Mutational analysis of a nanobody designed against an Actinomycetes serine/threonine protein phosphatase

Target sequence (possibly a single domain of the phosphatase): MSAPPPEGLPDPEDVFDHLRREDGEHVGYIEMSADGRFIPYDRLWVRRSEAMELDEAEAVLDAIGLRLLAEDWLLEEDDLQTGEASWTRVRIREIHRDRVIVARAMEDLSATNIAKSVDLIGAIELPLPTTRLRSAS

Starting nanobody (VHH) sequence: DVQLQASGGGSVQAGGSLRLSCVASQNNLTNSIMGWYRQVPGSQRERVALISKKKTFLAGSVEGRFTISRDNAKNSIYLQMNNLKPEDSAVYYCRALAGRSYWGQGTQVTVSS

Here is the predicted structure of the unmutated complex.
């Protein structure tokens, strides 16, 4: 998949929340383009396809669902003392319309000690859309 | 759930006009996308017109002849159809996208030459 979209959001007056039919979960957004076609965005405001028919855009978002919450992500951080950019493994804890809250996950310890856990070392709030998150897979 | 009720269909001679109405049962559709589709037996439904809060879209085949509008106080949209042609004959369905997609029952438009 491509990198997250550049800064800015589509015009909110042309964008609708999309709720998955089966359970009503808010799985993304759909924008109506000027040519009467539709662009699906996931909950992180990442564009998931070119403009398409409405039913197709709905299906794209239904298929993605909320898997974002089950995945590992890489967060870009700068170390002020070294000036180096680094990528820290995080999990998404909350997604809101205009922001996402992530938490660092402890990396897996040896198999003989402790199974990998998601312990919060600190919650970090990022505005959406963001270029500071990448899929870890 | 949203219930959509379409009305205003009927028979008309070519060159005539009709106005379709679609009333939604829920009063919070002001920020939804609504629109009209039409279907001739044996074909897929075709998009005719869409309206969002700010923008409208009209299919090329009806541009200049049809106008879509919204009256938020009446929770309704309208399709004004002028200069009707026999190829406009179809069942017209209204649709609302308000979290999920809802369809109204169709209203028949028949244009005789």
């Amino acid at each position: 998949m491509s990198a997250p979209p550049p800064e800015g959001l589509p015009d909110p007056e042309d964008v609708f929340d999309h709720l998955r039919r089966e359970d009503g979960e808010h799985v993304g957004y759909i924008e109506m383009s000027a040519d009467g076609r539709f662009i699906p965005y996931d909950r992180l405001w990442v564009r998931r396809s070119e403009a398409m028919e409405l039913d197709e855009a709905e299906a794209v978002l239904d298929a993605i669902g909320l898997r974002l919450l089950a995945e590992d992500w890489l967060l870009e951080e700068d170390d002020l003392q070294t000036g180096e950019a680094s990528w820290t493994r995080v999990r998404i804890r909350e997604i809101h319309r205009d922001r996402v809250i992530v938490a660092r996950a402890m990396e897996d310890l040896s198999a003989t000690n402790i199974a990998k856990s998601v312990d919060l070392i600190g919650a970090i709030e990022l505005p959406l859309p963001t270029t500071r998150l990448r899929s870890a897979s | 759930d949203v219930q959509l009720q379409a009305s205003g269909g009927g028979s008309v001679q070519a060159g005539g006009s009709l106005r379709l109405s679609c009333v939604a049962s829920q009063n919070n559709l002001t920020n939804s996308i609504m629109g009209w589709y039409r279907q001739v037996p044996g074909s897929q439904r075709e998009r005719v017109a869409l309206i969002s809060k700010k923008k409208t879209f009209l299919a090329g085949s009806v541009e200049g002849r049809f106008t879509i509008s919204r009256d938020n106080a009446k929770n309704s949209i309208y399709l004004q159809m002028n200069n009707l042609k026999p190829e406009d004959s179809a069942v017209y369905y209204c649709r609302a996208l308000a979290g999920r997609s809802y369809w109204g029952q169709g209203t028949q438009v028949t244009v005789s030459s």

The site combined a hydrophobic strand surface (target F16, M32 and F38) with an acidic loop (target E13 and D14). Binder I33 in CDR1, L50 in CDR2 and L97 in CDR3 covered the hydrophobic surface, while CDR2 residues S52 to K55 faced the loop. Residues are numbered sequentially along each chain, not by an antibody scheme.

All structures and outcomes came from a computational model's assessment of each variant's interface, not from measurement. Each trial was compared with the parent sequence, meaning the best design up to that point.

Trial 1. S32R was predicted to be neutral, and the parent sequence was retained. The CDR1 serine only grazed target F16 and the arginine found no stable partner, so little appeared to be lost or gained.

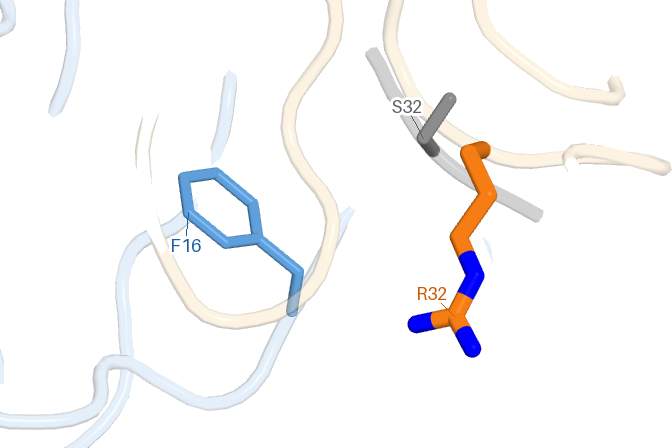
Binder S32R beside target F16, with the old side chain in gray, the new one in orange and the target in blue. Each close-up shows one of several predicted models, with close polar atoms joined by dashes; the description keeps to bonds found in a majority of the models.

Trial 2. S52K scored far below the parent sequence. The CDR2 serine had hydrogen-bonded to target D14, whereas the lysine variant could not be placed with confidence. Although its charge complements an acidic loop, lysine was probably too long for this position.

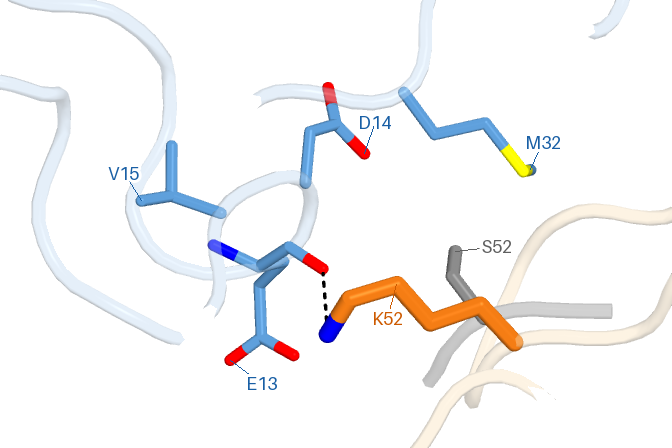
S52K with target E13, D14, V15 and M32.

Trial 3. The L50V/S101N variant was predicted to bind more weakly. Binder L50 had spanned target M32, G36 and F38, but the shorter valine reached only M32. In CDR3, N101 hydrogen-bonded to target D55 and lay against target E58, which serine had only brushed. Lost hydrophobic coverage may have outweighed these gains, although the mutations were not separated.

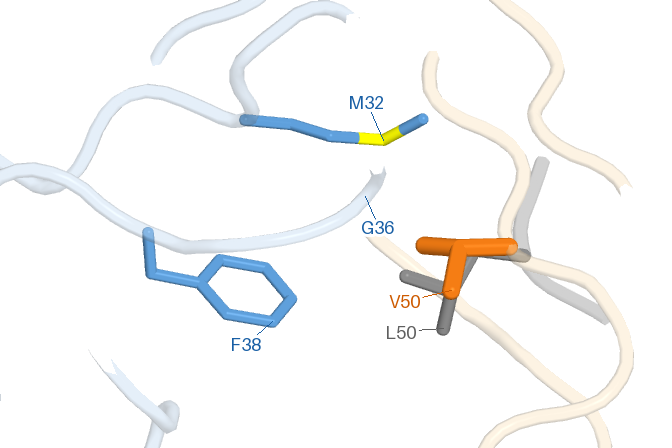
L50V with target M32, G36 and F38.

Trial 4. I33V was predicted to be beneficial and was carried forward. Valine, one carbon smaller, preserved the CDR1 contacts with target F16 and M32, and binder S101 gained a hydrogen bond to target E58. The smaller side chain may have let the binder settle more comfortably, but the local contacts did not explain the improvement.

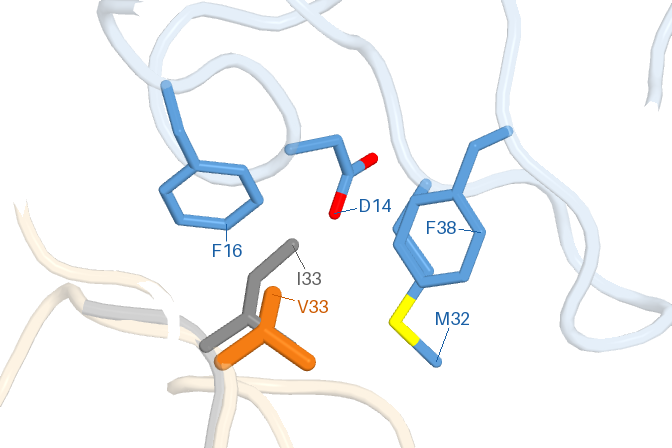
I33V with target D14, F16, M32 and F38.

Trial 5. L50T/K54Y scored far below the parent sequence, which now carried V33. Threonine lost target F38 and scarcely reached target M32 and G36. Tyrosine remained against target E13 but could not reproduce the salt bridge that lysine made there. Either the thinner hydrophobic packing or the missing charge could have been responsible.

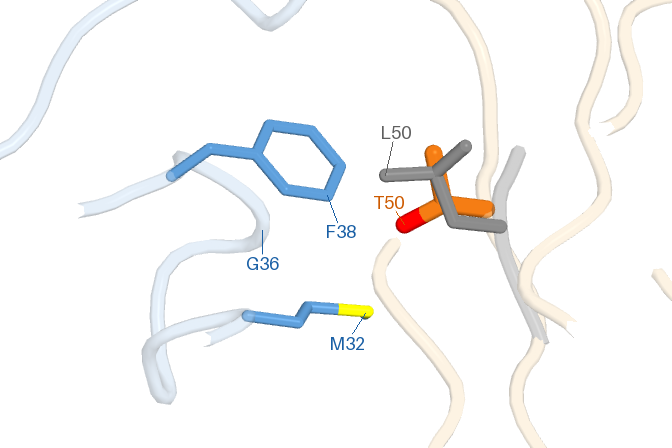
L50T with target M32, G36 and F38.

Trial 6. F57N scored about level with the parent sequence and was not adopted. Like phenylalanine, the CDR2 asparagine rested on target D35 and G36, and it added hydrogen bonds to the backbone of target A34 and D35. Binder R95, however, lost its contact with target L54 and its salt bridges to target D55 and E58, possibly cancelling the gain.

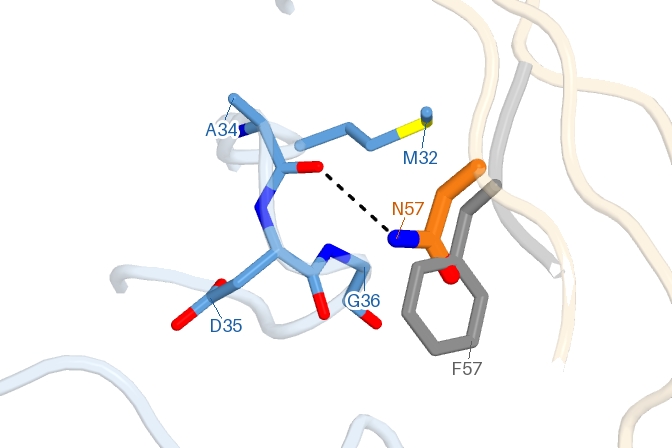
F57N with target M32, A34, D35 and G36.

Trial 7. The K53Q variant was predicted to bind more tightly and became the parent sequence. The lysine's salt bridge to target E13 disappeared, but target D14 gained hydrogen bonds from binder S52 and from the backbone of binder Q53 and K54. The benefit probably arose from how CDR2 sat around D14, rather than from the glutamine side chain directly.

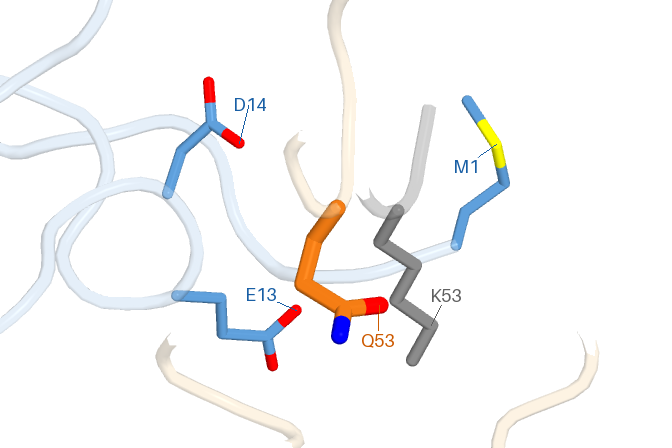
K53Q with target E13 and D14.

Trial 8. I51L was predicted to be strongly deleterious. Both isomers made only marginal contact with target M32, yet binder Q53 and K54 lost their backbone hydrogen bonds to target D14. The β-branched isoleucine may therefore have supported the shape of CDR2 from within.

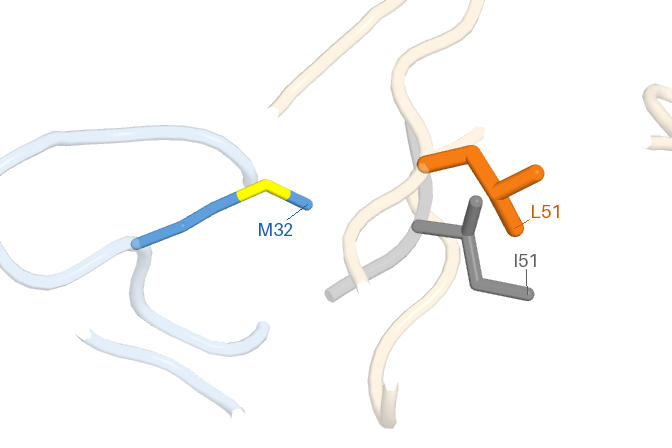
I51L with target M32.

Trial 9. F57L/R100H scored below the parent sequence. Leucine kept contact with target D35 but not G36, while the CDR3 histidine hydrogen-bonded to target R21, which arginine had only skimmed. The binder also shifted on the target, and its residues 52 to 54 lost their hydrogen bonds to target D14. That loss was a plausible cause, but could not be assigned to either mutation.

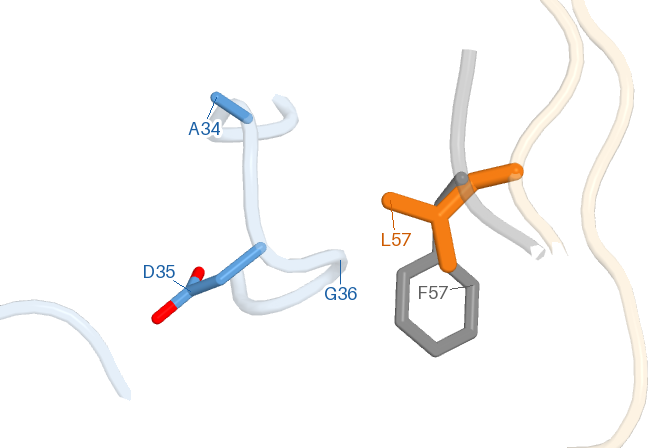
F57L with target A34, D35 and G36.

Trial 10. S52P was predicted to be strongly deleterious. No reliable binding arrangement emerged for this variant. Proline lacks the hydroxyl that serine offered to target D14, and its ring restricts the backbone, so it may also have distorted CDR2.

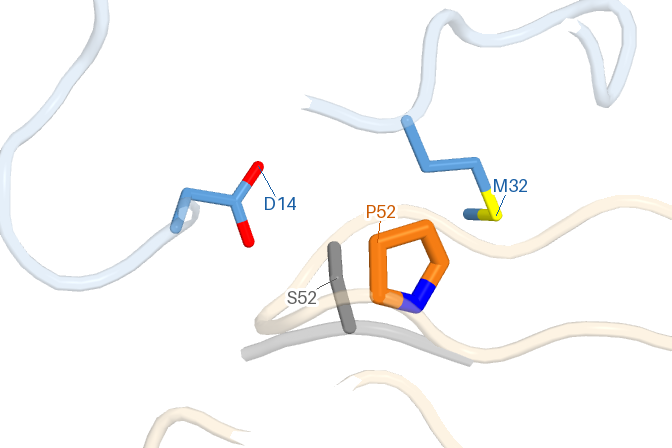
S52P laid onto the earlier design's pose, with target D14 and M32.

Trial 11. Much weaker binding was predicted for L50R/S52T. Arginine retained leucine's contacts with target M32 and F38 and bonded to the backbone of target G36, while binder framework residue R47 lost its own bond there. Threonine kept the hydrogen bond to target D14 and added packing, but binder Q53 and K54 lost their backbone bonds to that aspartate. The larger side chains may have displaced the loop.

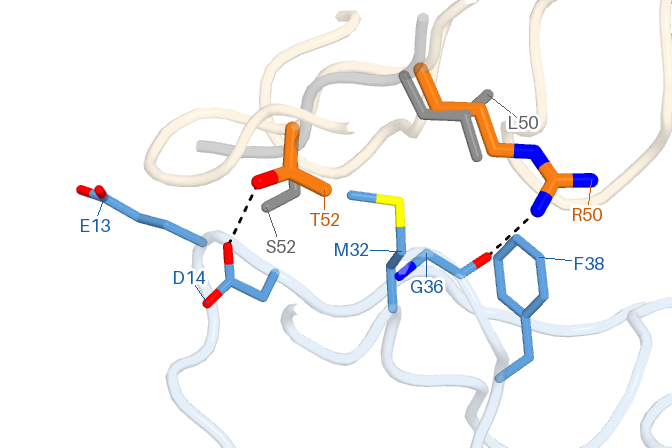
L50R/S52T with target E13, D14, M32, G36 and F38.

Trial 12. T56I scored below the parent sequence. The CDR2 threonine had lightly touched target M32 and A34, and isoleucine made no persistent contact. Binder Q53 lost its backbone bond to target D14 and binder K55 its contact with target S33, suggesting an indirect effect on the loop.

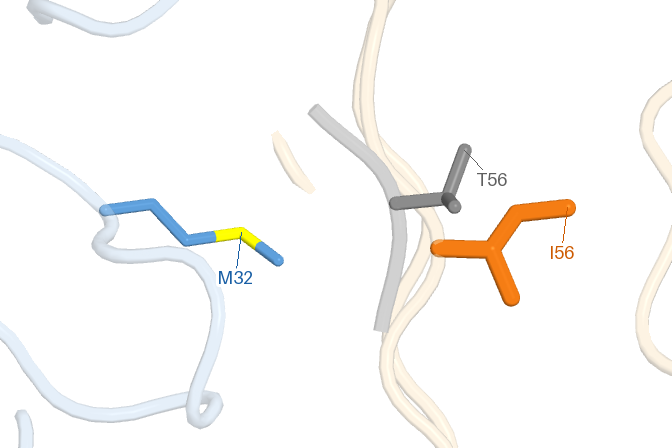
T56I with target M32.

Trial 13. The K54L/T56A variant was predicted to bind much more weakly. Leucine lay against target D11, E13 and D14 without the lysine's salt bridge to D11 or its backbone bond to D14, and alanine lost threonine's slight contacts. A hydrophobic residue is a poor partner for clustered carboxylates, although the mutation at position 56 may also have contributed.

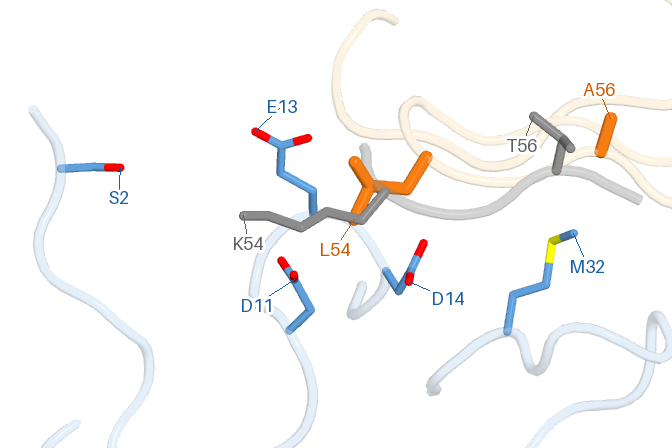
K54L/T56A with target D11, E13, D14 and M32.

Trial 14. K55N/G99V scored far below the parent sequence. Binder K55 had formed salt bridges with target D14 and E31 and stretched across target M32 and S33, whereas asparagine only hydrogen-bonded to D14. In CDR3, valine touched target L19 but lost glycine's main-chain hydrogen bonds with target D17 and L19. Glycine's flexibility may have permitted that pairing, but either mutation could have caused the decline.

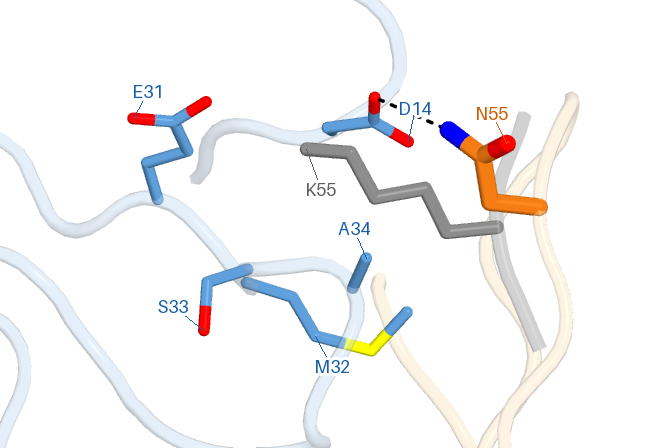
K55N with target D14, E31, M32 and S33.

Trial 15. S52T alone was predicted to be deleterious. Threonine preserved the hydrogen bond to target D14 and added packing against target D14 and M32, but binder Q53 and K54 again lost their backbone bonds to D14. Even one extra methyl group appeared to disturb the fit, in keeping with the lysine and proline results.

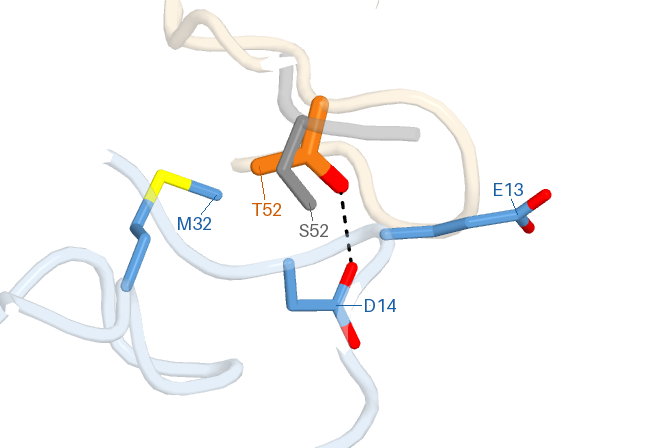
S52T with target E13, D14 and M32.

Trial 16. N31R/K55L scored above the parent sequence, and both mutations were carried forward. Leucine gave up lysine's salt bridges but lay across target D14, M32, S33 and A34, suggesting that nonpolar coverage could stand in for charge here. In CDR1, asparagine's bond to the backbone of target P12 gave way to arginine packing against target R97, despite their like charges. Binder Q53 exchanged its bond to target D14 for a main-chain bond with target E13. Neither mutation was tested alone, so the source of the gain remained open.

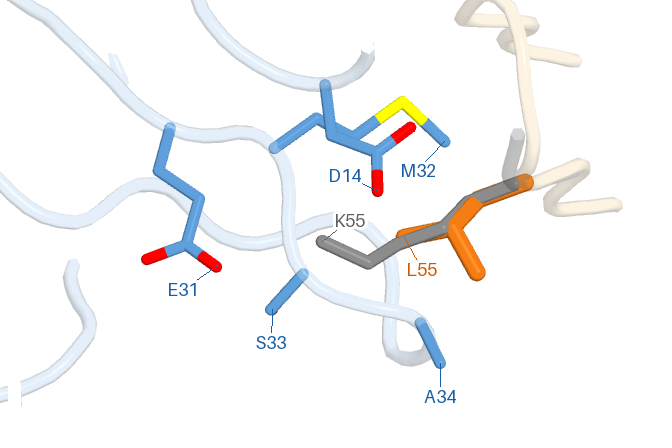
K55L with target D14, E31, M32, S33 and A34.

Trial 17. The L97R variant was predicted to bind more weakly and was not adopted. The CDR3 leucine had contacted target F16, F38 and L54. Arginine kept only L54 among these, while adding hydrogen bonds to target H18 and the D17 backbone and a salt bridge to target E58. These apparently failed to compensate for the lost aromatic contacts and the loss of binder S52's bond to target D14.

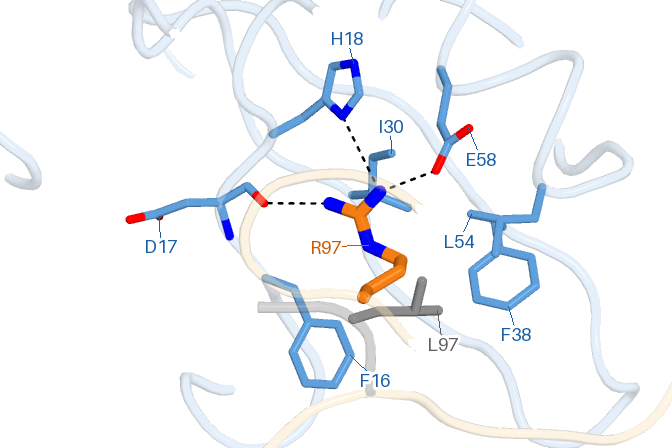
L97R with target F16, D17, H18, F38, L54 and E58.

The best design overall carried N31R/I33V/K53Q/K55L. It scored far above the starting nanobody, and its interface was predicted with confidence.

Final sequence: DVQLQASGGGSVQAGGSLRLSCVASQNNLTRSVMGWYRQVPGSQRERVALISQKLTFLAGSVEGRFTISRDNAKNSIYLQMNNLKPEDSAVYYCRALAGRSYWGQGTQVTVSS

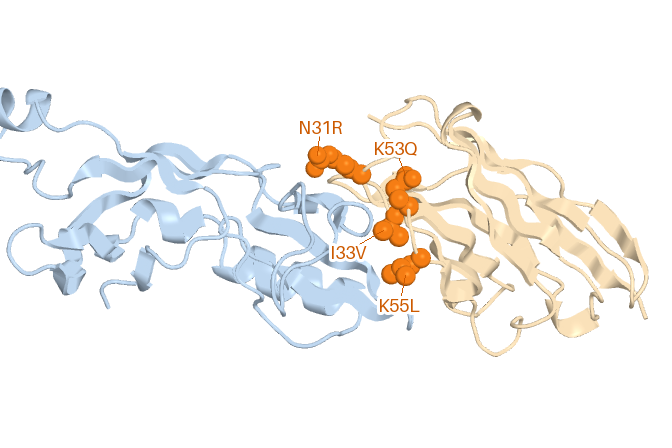
The final complex, with the target in pale blue, the binder in pale orange and the side chains that differ from the start as orange spheres.

Taken together, the predictions favored aliphatic side chains over target F16, M32 and F38, with valine at binder position 33 and leucine at 50 and 97. Arginine was disfavored at 97, and every variant replacing L50 scored lower, although each carried a second mutation. Leucine at binder position 55 extended the coverage toward target A34, but was assessed only together with R31. At the edges, binder position 57 accepted phenylalanine or asparagine, and binder G99 paired with the target backbone at D17 and L19.

At the acidic loop, the predictions favored a precise CDR2 fit around target D14 over simply adding positive charge. The preferred binder residues were a small, hydrogen-bonding serine at 52, glutamine rather than lysine at 53 and, on less direct evidence, lysine at 54 to pair with target D11. They argued against larger residues or proline at 52, and against disturbing binder I51 and T56, which hardly met the target but appeared to hold the loop in position.